The target is PTS lactose/cellobiose transporter subunit IIA from Erysipelotrichaceae.

Target sequence: MAKISTDSISELTALLHKARQLCLASIDASLSGQYQKAQHLLDDGMRQFVQAHRIHAAMLASEDQDVDFAVVHAEDLLMSAELFTVMAARFIKAAEKGKVSM

Starting minibinder sequence: MEEFREEIDVMKLFLKASGIKDKELIKKIKKLEKALKKVEEKGGFKSLEEYINFRKSFYKNIGNSAKILFKLLD

Computed backbone of the complex, before any changes:
């Protein structure tokens, strides 16, 4: 029995917002010189992102999905969260090498 | 629409924090900001198709800008 797609969209969206916020917190930690904390925050953000990606893949496999703005917006959040994970990772490396500072 | 603005803001933060003054990279980011501002000034996207086309172009260009940024850090 399939769950209501609205519940899946809500879970996907919440995970992506959390992933983005964890990546932003990672960037802040990097700029404060807290590199271990920054890496832990990034790892957490990546776990949220991976779970969101799994939910999205399950949704694409379902023929019951209607394409509407909520689905398209969730896909936009997926791309946004991916960018933030990449940027946060590069922030940590650059900050450790002294190439970025406040 | 807030998501696109945040992505531009993160790129600008990276530029500021790194001190990179590359004219090509700065121009690319300003172009993205101008494109988003035009959509904001007309009250947002007028169709799902317009949104999809804009996001494809936006993420391609911001990804290319990030590649330039990372190359300059190396």
């Amino acid at each position: 029995m399939a769950k209501i797609s609205t519940d899946s969209i809500s879970e996907l969206t919440a995970l992506l917002h959390k992933a983005r916020q964890l990546c932003l917190a990672s960037i802040d930690a990097s700029l404060s010189g807290q590199y271990q904390k920054a890496q832990h925050l990034l790892d957490d953000g990546m776990r949220q992102f991976v779970q969101a990606h799994r939910i999205h893949a399950a949704m694409l496999a379902s023929e019951d999905q209607d394409v509407d703005f909520a689905v398209v917006h969730a896909e936009d959040l997926l791309m946004s969260a991916e960018l933030f994970t990449v940027m946060a990772a590069r922030f940590i490396k650059a900050a450790e090498k002294g190439k970025v500072s406040m | 629409m807030e998501e696109f603005r945040e992505e531009i803001d993160v790129m600008k933060l990276f530029l500021k924090a790194s001190g990179i003054k590359d004219k090509e990279l700065i121009k690319k980011i300003k172009k993205l900001e101008k494109a988003l501002k035009k959509v904001e000034e007309k009250g947002g996207f007028k169709s799902l198709e317009e949104y999809i086309n804009f996001r494809k172009s936006f993420y391609k260009n911001i990804g290319n800008s990030a590649k330039i940024l990372f190359k300059l850090l190396d």

All structures and binding effects here, however plausible, are computed rather than measured.

## Variant 1

What does V10K+F70D do to the starting design, the first incumbent?

Result: It is expected to reduce affinity sharply. Binder V10 rests on target F84 and M87, and binder F70 on target V86, M87 and R90. The variant has no reliable bound structure, plausibly because burying charges on this largely nonpolar surface is costly.

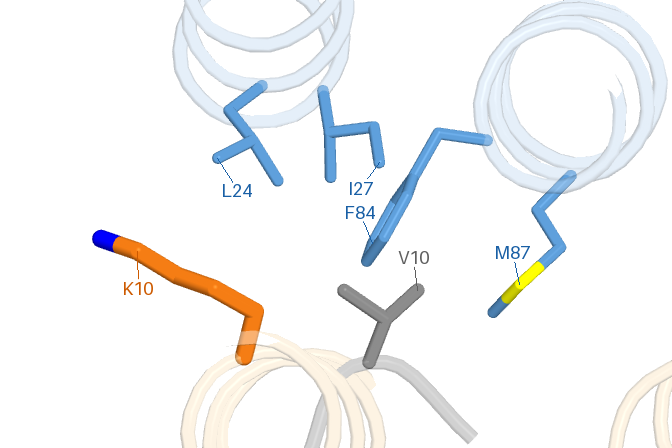
V10K near target F84 and M87, with the old side chain gray, the new one orange and target residues blue. Each close-up shows one of several predicted models, with close polar atoms joined by dashes; some don't hold up in repeat predictions, and the text doesn't count them.

## Variant 2

How does E7M+D74K fare?

Result: The pair is expected to reduce affinity. Binder M7 still touches target S80, L83 and F84 but lacks glutamate's hydrogen bond to S80. At the binder's tail, K74 gives up a salt bridge with target R90 and only grazes target K99. Either loss could matter.

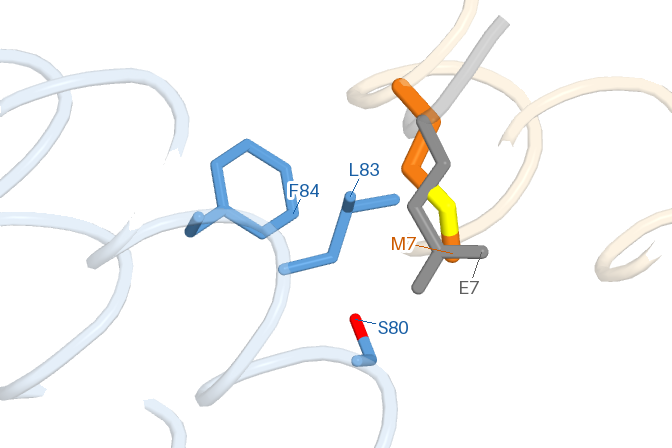
E7M beside target S80, L83 and F84.

## Variant 3

What follows from E7D+Y59L?

Result: Reduced affinity is expected. Binder D7 gains a salt bridge to target R20 but stops packing against S80, L83 and F84. Binder L59 retains only target M79, losing tyrosine's contacts with D76 and S80. The smaller side chains may cover too little surface.

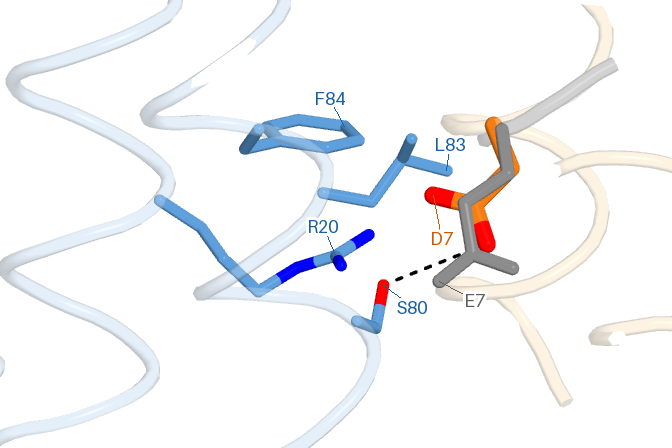
E7D among target R20, S80, L83 and F84.

## Variant 4

What is the effect of E3K+L73I?

Result: Predicted affinity is about the same, and the incumbent stays. Binder K3 exchanges contact with target R20 and a hydrogen bond to H73 for packing against D76 and S80. Binder I73 keeps its backbone hydrogen bond to target K99 and adds packing there. Gains and losses may cancel.

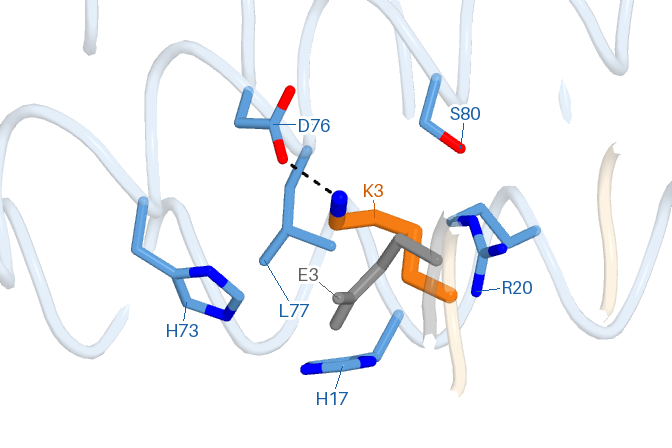
E3K with target R20, H73, D76, L77 and S80.

## Variant 5

What happens with the neighbouring edits L69V+F70Q?

Result: They are expected to reduce affinity greatly, and no dependable complex emerges. Binder L69 only skims target M87, whereas binder F70 lies against target V86, M87 and R90. Trading that ring for a polar amide is the likelier cause, though the edits are not separated.

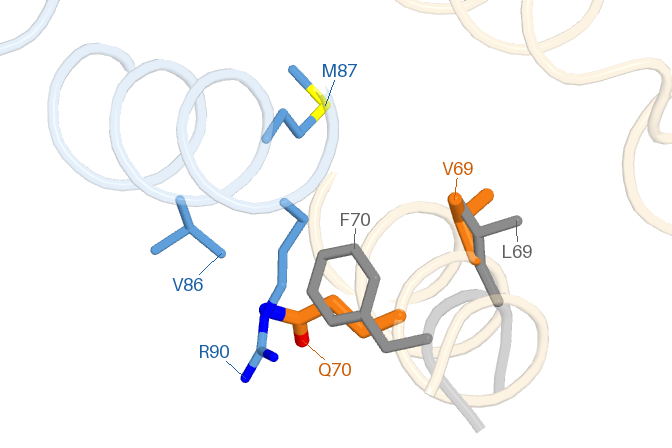
L69V+F70Q opposite target V86, M87 and R90.

## Variant 6

How does F14Q+Y59W compare with the incumbent?

Result: A large reduction in affinity is expected. Binder F14 spans target M87, R90, F91, A94 and V100, while glutamine reaches only F91. Binder W59 preserves tyrosine's packing against target D76, M79 and S80, so suspicion falls mainly on position 14.

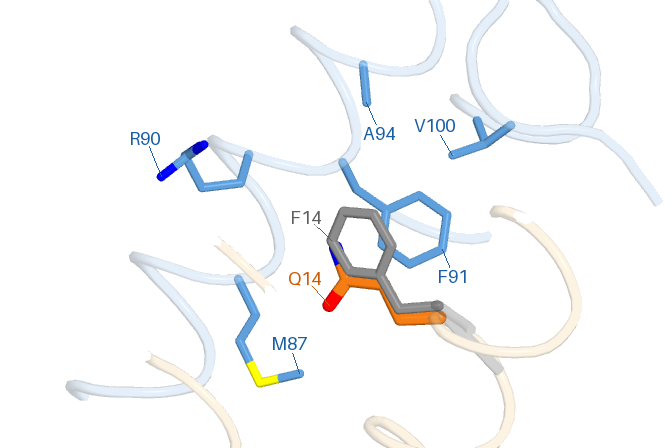
F14Q amid target M87, R90, F91, A94 and V100.

## Variant 7

What comes of I62M+F70L?

Result: The combination is expected to reduce affinity steeply. In the incumbent, I62 meets target L83 and F70 covers the patch around target M87. Both replacements are hydrophobic, yet the variant cannot be placed with confidence, suggesting that shape matters too.

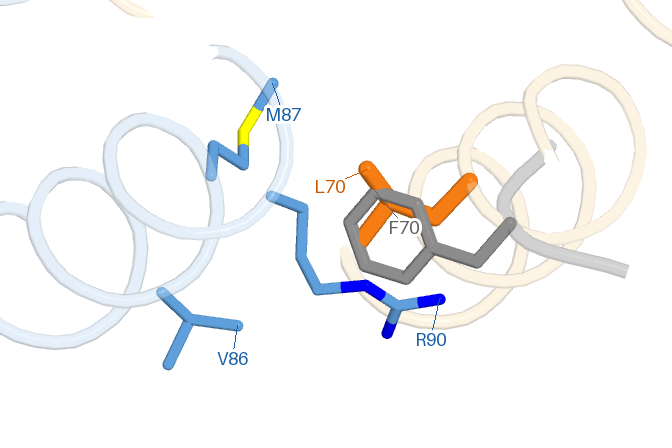
F70L next to target V86, M87 and R90.

## Variant 8

Where does A17E+A66P lead?

Result: Predicted affinity is much reduced, with no trustworthy binding arrangement. Binder A17 sits against target V100 and shares a backbone hydrogen bond with S101, while binder A66 scarcely reaches target M87. Glutamate may fit poorly, or proline may disrupt the binder's third helix.

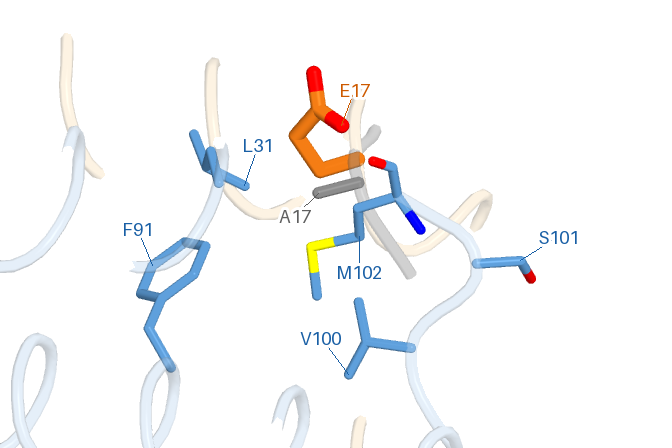
A17E near target F91, V100, S101 and M102.

## Variant 9

What does Y51H do alone?

Result: It is expected to enhance affinity, and this variant becomes the incumbent. Binder H51 keeps the packing against target V72 and D76 and the hydrogen bond to D76, but leaves F69. Nearby, binder L48 gains contact with target D68. The smaller ring may fit more comfortably while still offering a hydrogen bond donor.

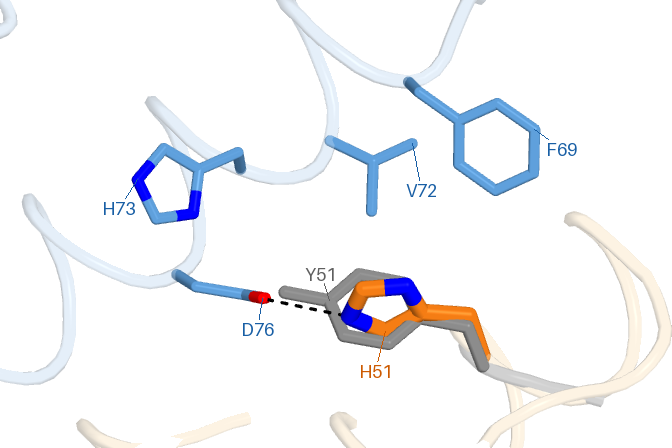
Y51H beside target F69, V72, H73 and D76.

## Variant 10

With H51 in place, what does V10L+L48I bring?

Result: Enhanced affinity is expected, and both edits carry forward. Binder L10 meets the same target residues as valine, F84 and M87, perhaps filling the space more fully. Binder I48 stays against target V67, D68 and F69 but leaves V72. Elsewhere, binder F4 picks up target D76 and binder A17 picks up target F91. Neither edit can be credited alone.

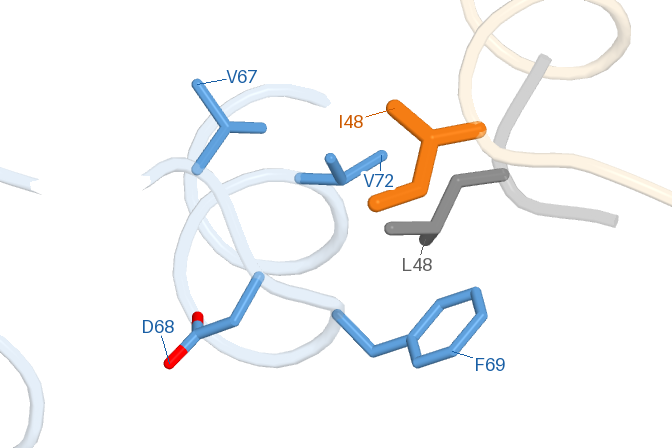
L48I alongside target V67, D68, F69 and V72.

## Variant 11

How does the incumbent respond to A17I+F70W?

Result: These edits are expected to reduce affinity severely. Binder I17 loses target V100 and M102, and binder W70 loses target V86 and the backbone hydrogen bond to R90. The salt bridge from binder D74 to target R90 also disappears. Added bulk may push this end of the interface apart.

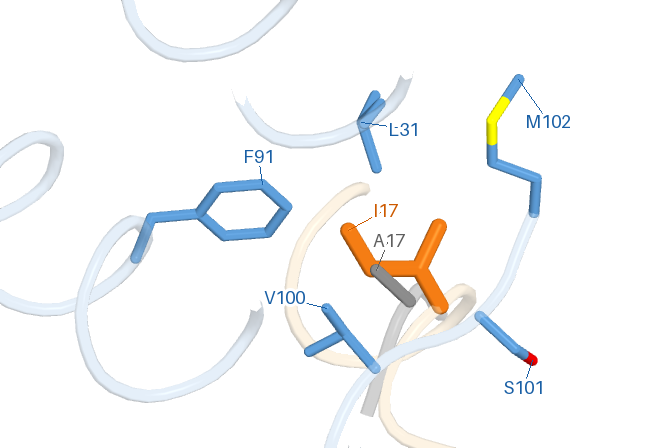
A17I facing target F91, V100, S101 and M102.

## Variant 12

What about F70L by itself?

Result: This single edit is expected to reduce affinity greatly, leaving the bound position uncertain. That isolates the value of binder F70 in this incumbent. Its flat ring probably covers target V86, M87 and the long side chain of R90 better than branched leucine can.

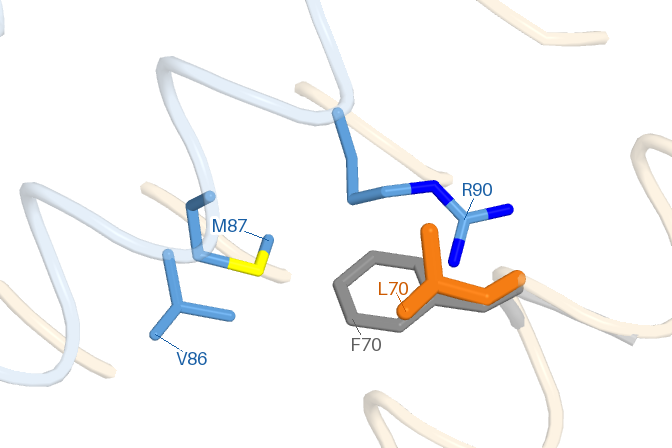
F70L by target V86, M87 and R90, with the variant overlaid on the earlier design's pose.

## Variant 13

What changes with E3Y+R55H?

Result: The variant is expected to reduce affinity. Binder Y3 moves its hydrogen bond from target H73 to H17 and removes a negative charge near D76. Binder H55 hydrogen bonds to target D76 but lacks arginine's salt bridges with E75 and D76. Losing that charge pairing may outweigh any gain at position 3.

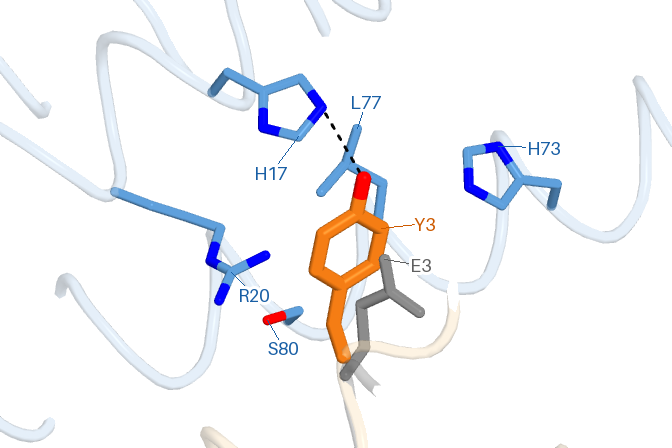
E3Y among target H17, H73 and L77.

## Variant 14

How does E6D+E7M turn out?

Result: The pair is expected to enhance affinity and joins the incumbent. Binder D6 keeps the salt bridge to target R20 and adds packing against R20 and F84. Binder M7 touches target S80 and L83, giving up F84 and the hydrogen bond to S80, while binder Y59 gains a hydrogen bond to target E82. Methionine may suit this partly nonpolar spot, but E7M also appears in the unfavorable variant 2, so its own contribution is unresolved.

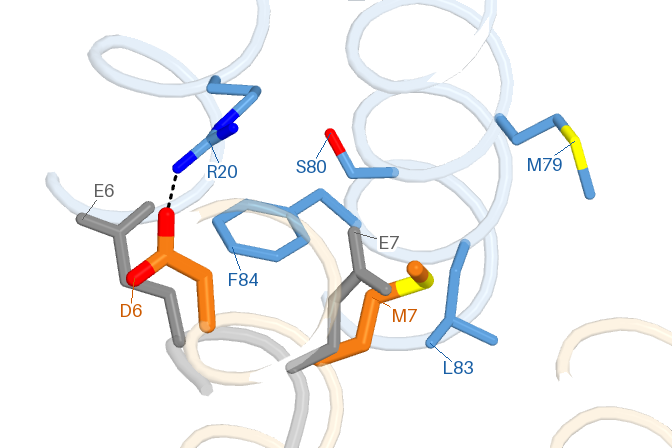
E6D+E7M against target R20, S80, L83 and F84.

## Variant 15

What happens when H51Y restores the original residue?

Result: Affinity is expected to be sharply reduced. Binder Y51 regains target F69 and still hydrogen bonds to D76, but binder E3 and F4 lose their packing against target D76. Tyrosine may shift how the binder sits, although the contacts do not fully explain so large an effect.

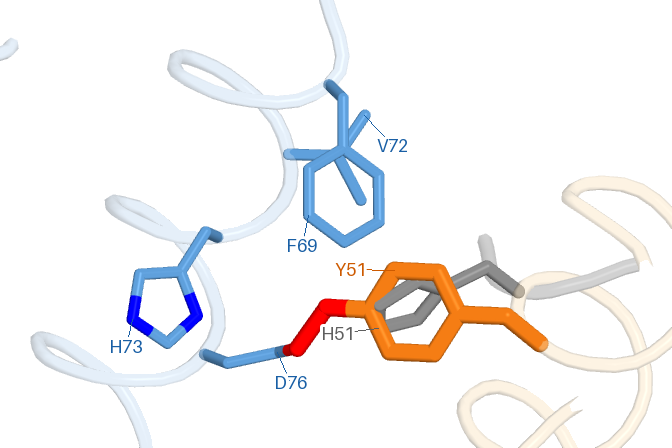
H51Y with target F69, V72, H73 and D76.

## Variant 16

What do D6S+I62T do together?

Result: Expected affinity is essentially unchanged, so neither edit is kept. Binder S6 hydrogen bonds to target R20, and binder E2 takes over the salt bridge, which may compensate. Binder T62 still touches target L83, as isoleucine does.

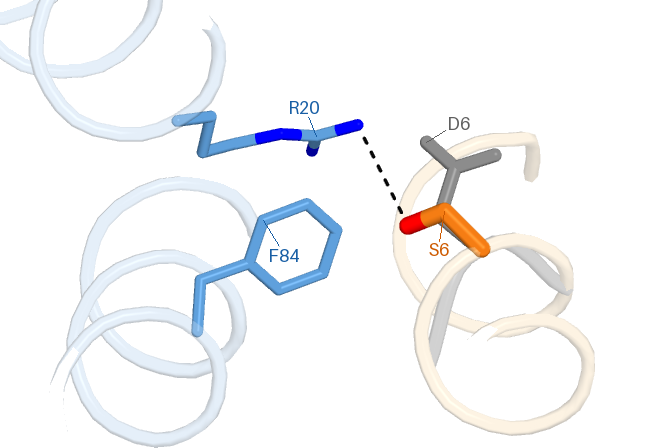
D6S next to target R20 and F84.

## Variant 17

How does F14L+F70L perform?

Result: It is expected to reduce affinity. Binder L14 gains target I27 but loses R90 and V100, while binder L70 loses target V86 and the backbone hydrogen bond to R90. Binder A17 also parts from target V100 and S101. The penalty is milder than for F70L alone, possibly through repacking, but the incumbent also differs.

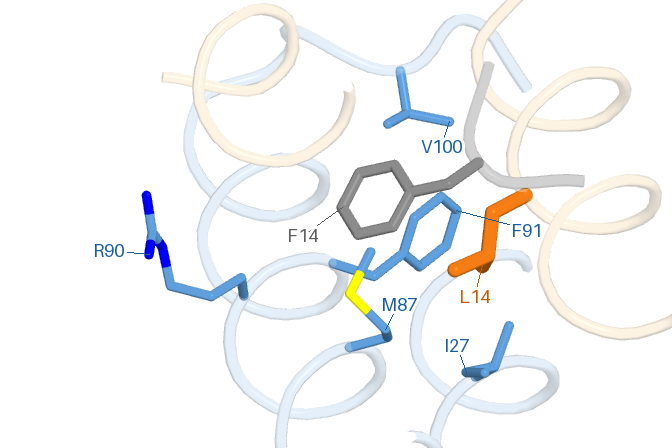
F14L amid target I27, M87, R90, F91 and V100.

## Variant 18

What is the outcome of L10W+H51N?

Result: The edits are expected to reduce affinity by a wide margin. Binder W10 adds target I27 to F84 and M87, while binder N51 hardly reaches target V72 and D76 and loses the hydrogen bond. Asparagine may be too short, tryptophan too bulky, or both.

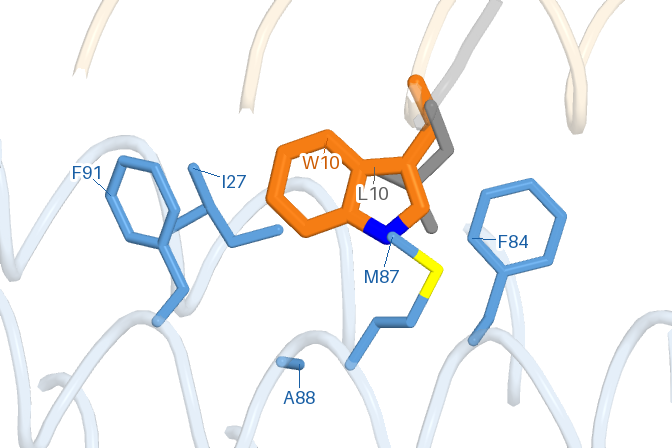
L10W near target I27, F84 and M87.

## Variant 19

What does E3K+F14I produce?

Result: Greatly reduced affinity is expected. Binder K3 keeps target L77 but loses H73 and D76. Binder I14 holds only target F91, leaving M87, R90 and V100. Since E3K is tolerated in variant 4, losing the ring is the more likely cause.

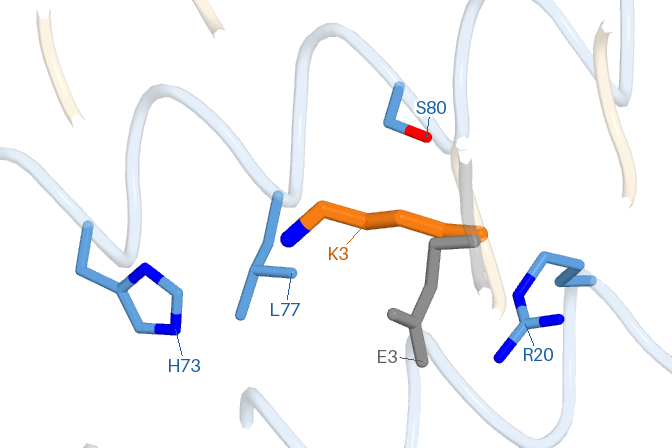
E3K by target R20, H73, L77 and S80, with the old binder overlaid on the new pose.

## The final incumbent

The best design is variant 14, which carries E6D+E7M+V10L+L48I+Y51H. Together these edits are expected to enhance affinity greatly over the start, and the interface is modelled with confidence.

Final sequence: MEEFRDMIDLMKLFLKASGIKDKELIKKIKKLEKALKKVEEKGGFKSIEEHINFRKSFYKNIGNSAKILFKLLD

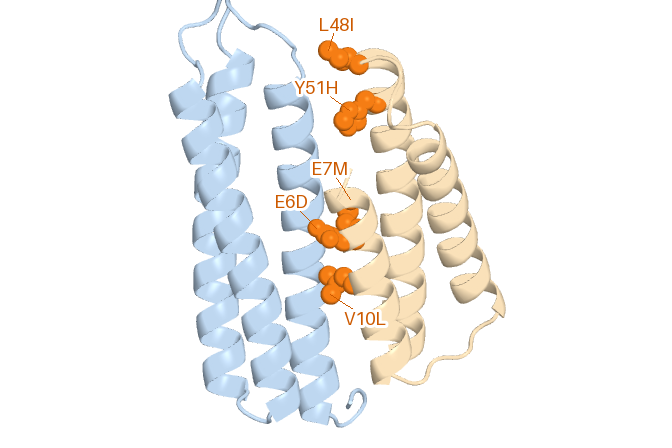
The final complex, with the target pale blue, the binder pale orange and side chains that differ from the start as orange spheres.

## What does this target want from a binder?

The predictions favor phenylalanine at binder positions 14 and 70, covering the surface around target M87 and R90. Every variant replacing either fares worse, though only position 70 is tested alone. Nearby, they favor an aliphatic residue such as leucine at binder position 10 and a small alanine at 17, whose backbone bonds to target S101.

Around target E75 and D76, the preferred binder residues are histidine at 51, which beats tyrosine in both directions, and, less certainly, a positive arginine at 55. The best design also sets binder D6 against target R20, binder M7 against target L83, binder I48 against the target loop at V67 and D68, and binder Y59 against target M79, while binder D74 pairs with target R90. Evidence for these comes from paired edits, and binder positions 3, 6, 62 and 73 appear to tolerate some change.

The predictions argue against putting charges or polar groups on the hydrophobic patch, adding much bulk at binder positions 10, 17 or 70, placing proline within the third helix, and removing salt bridges without a replacement.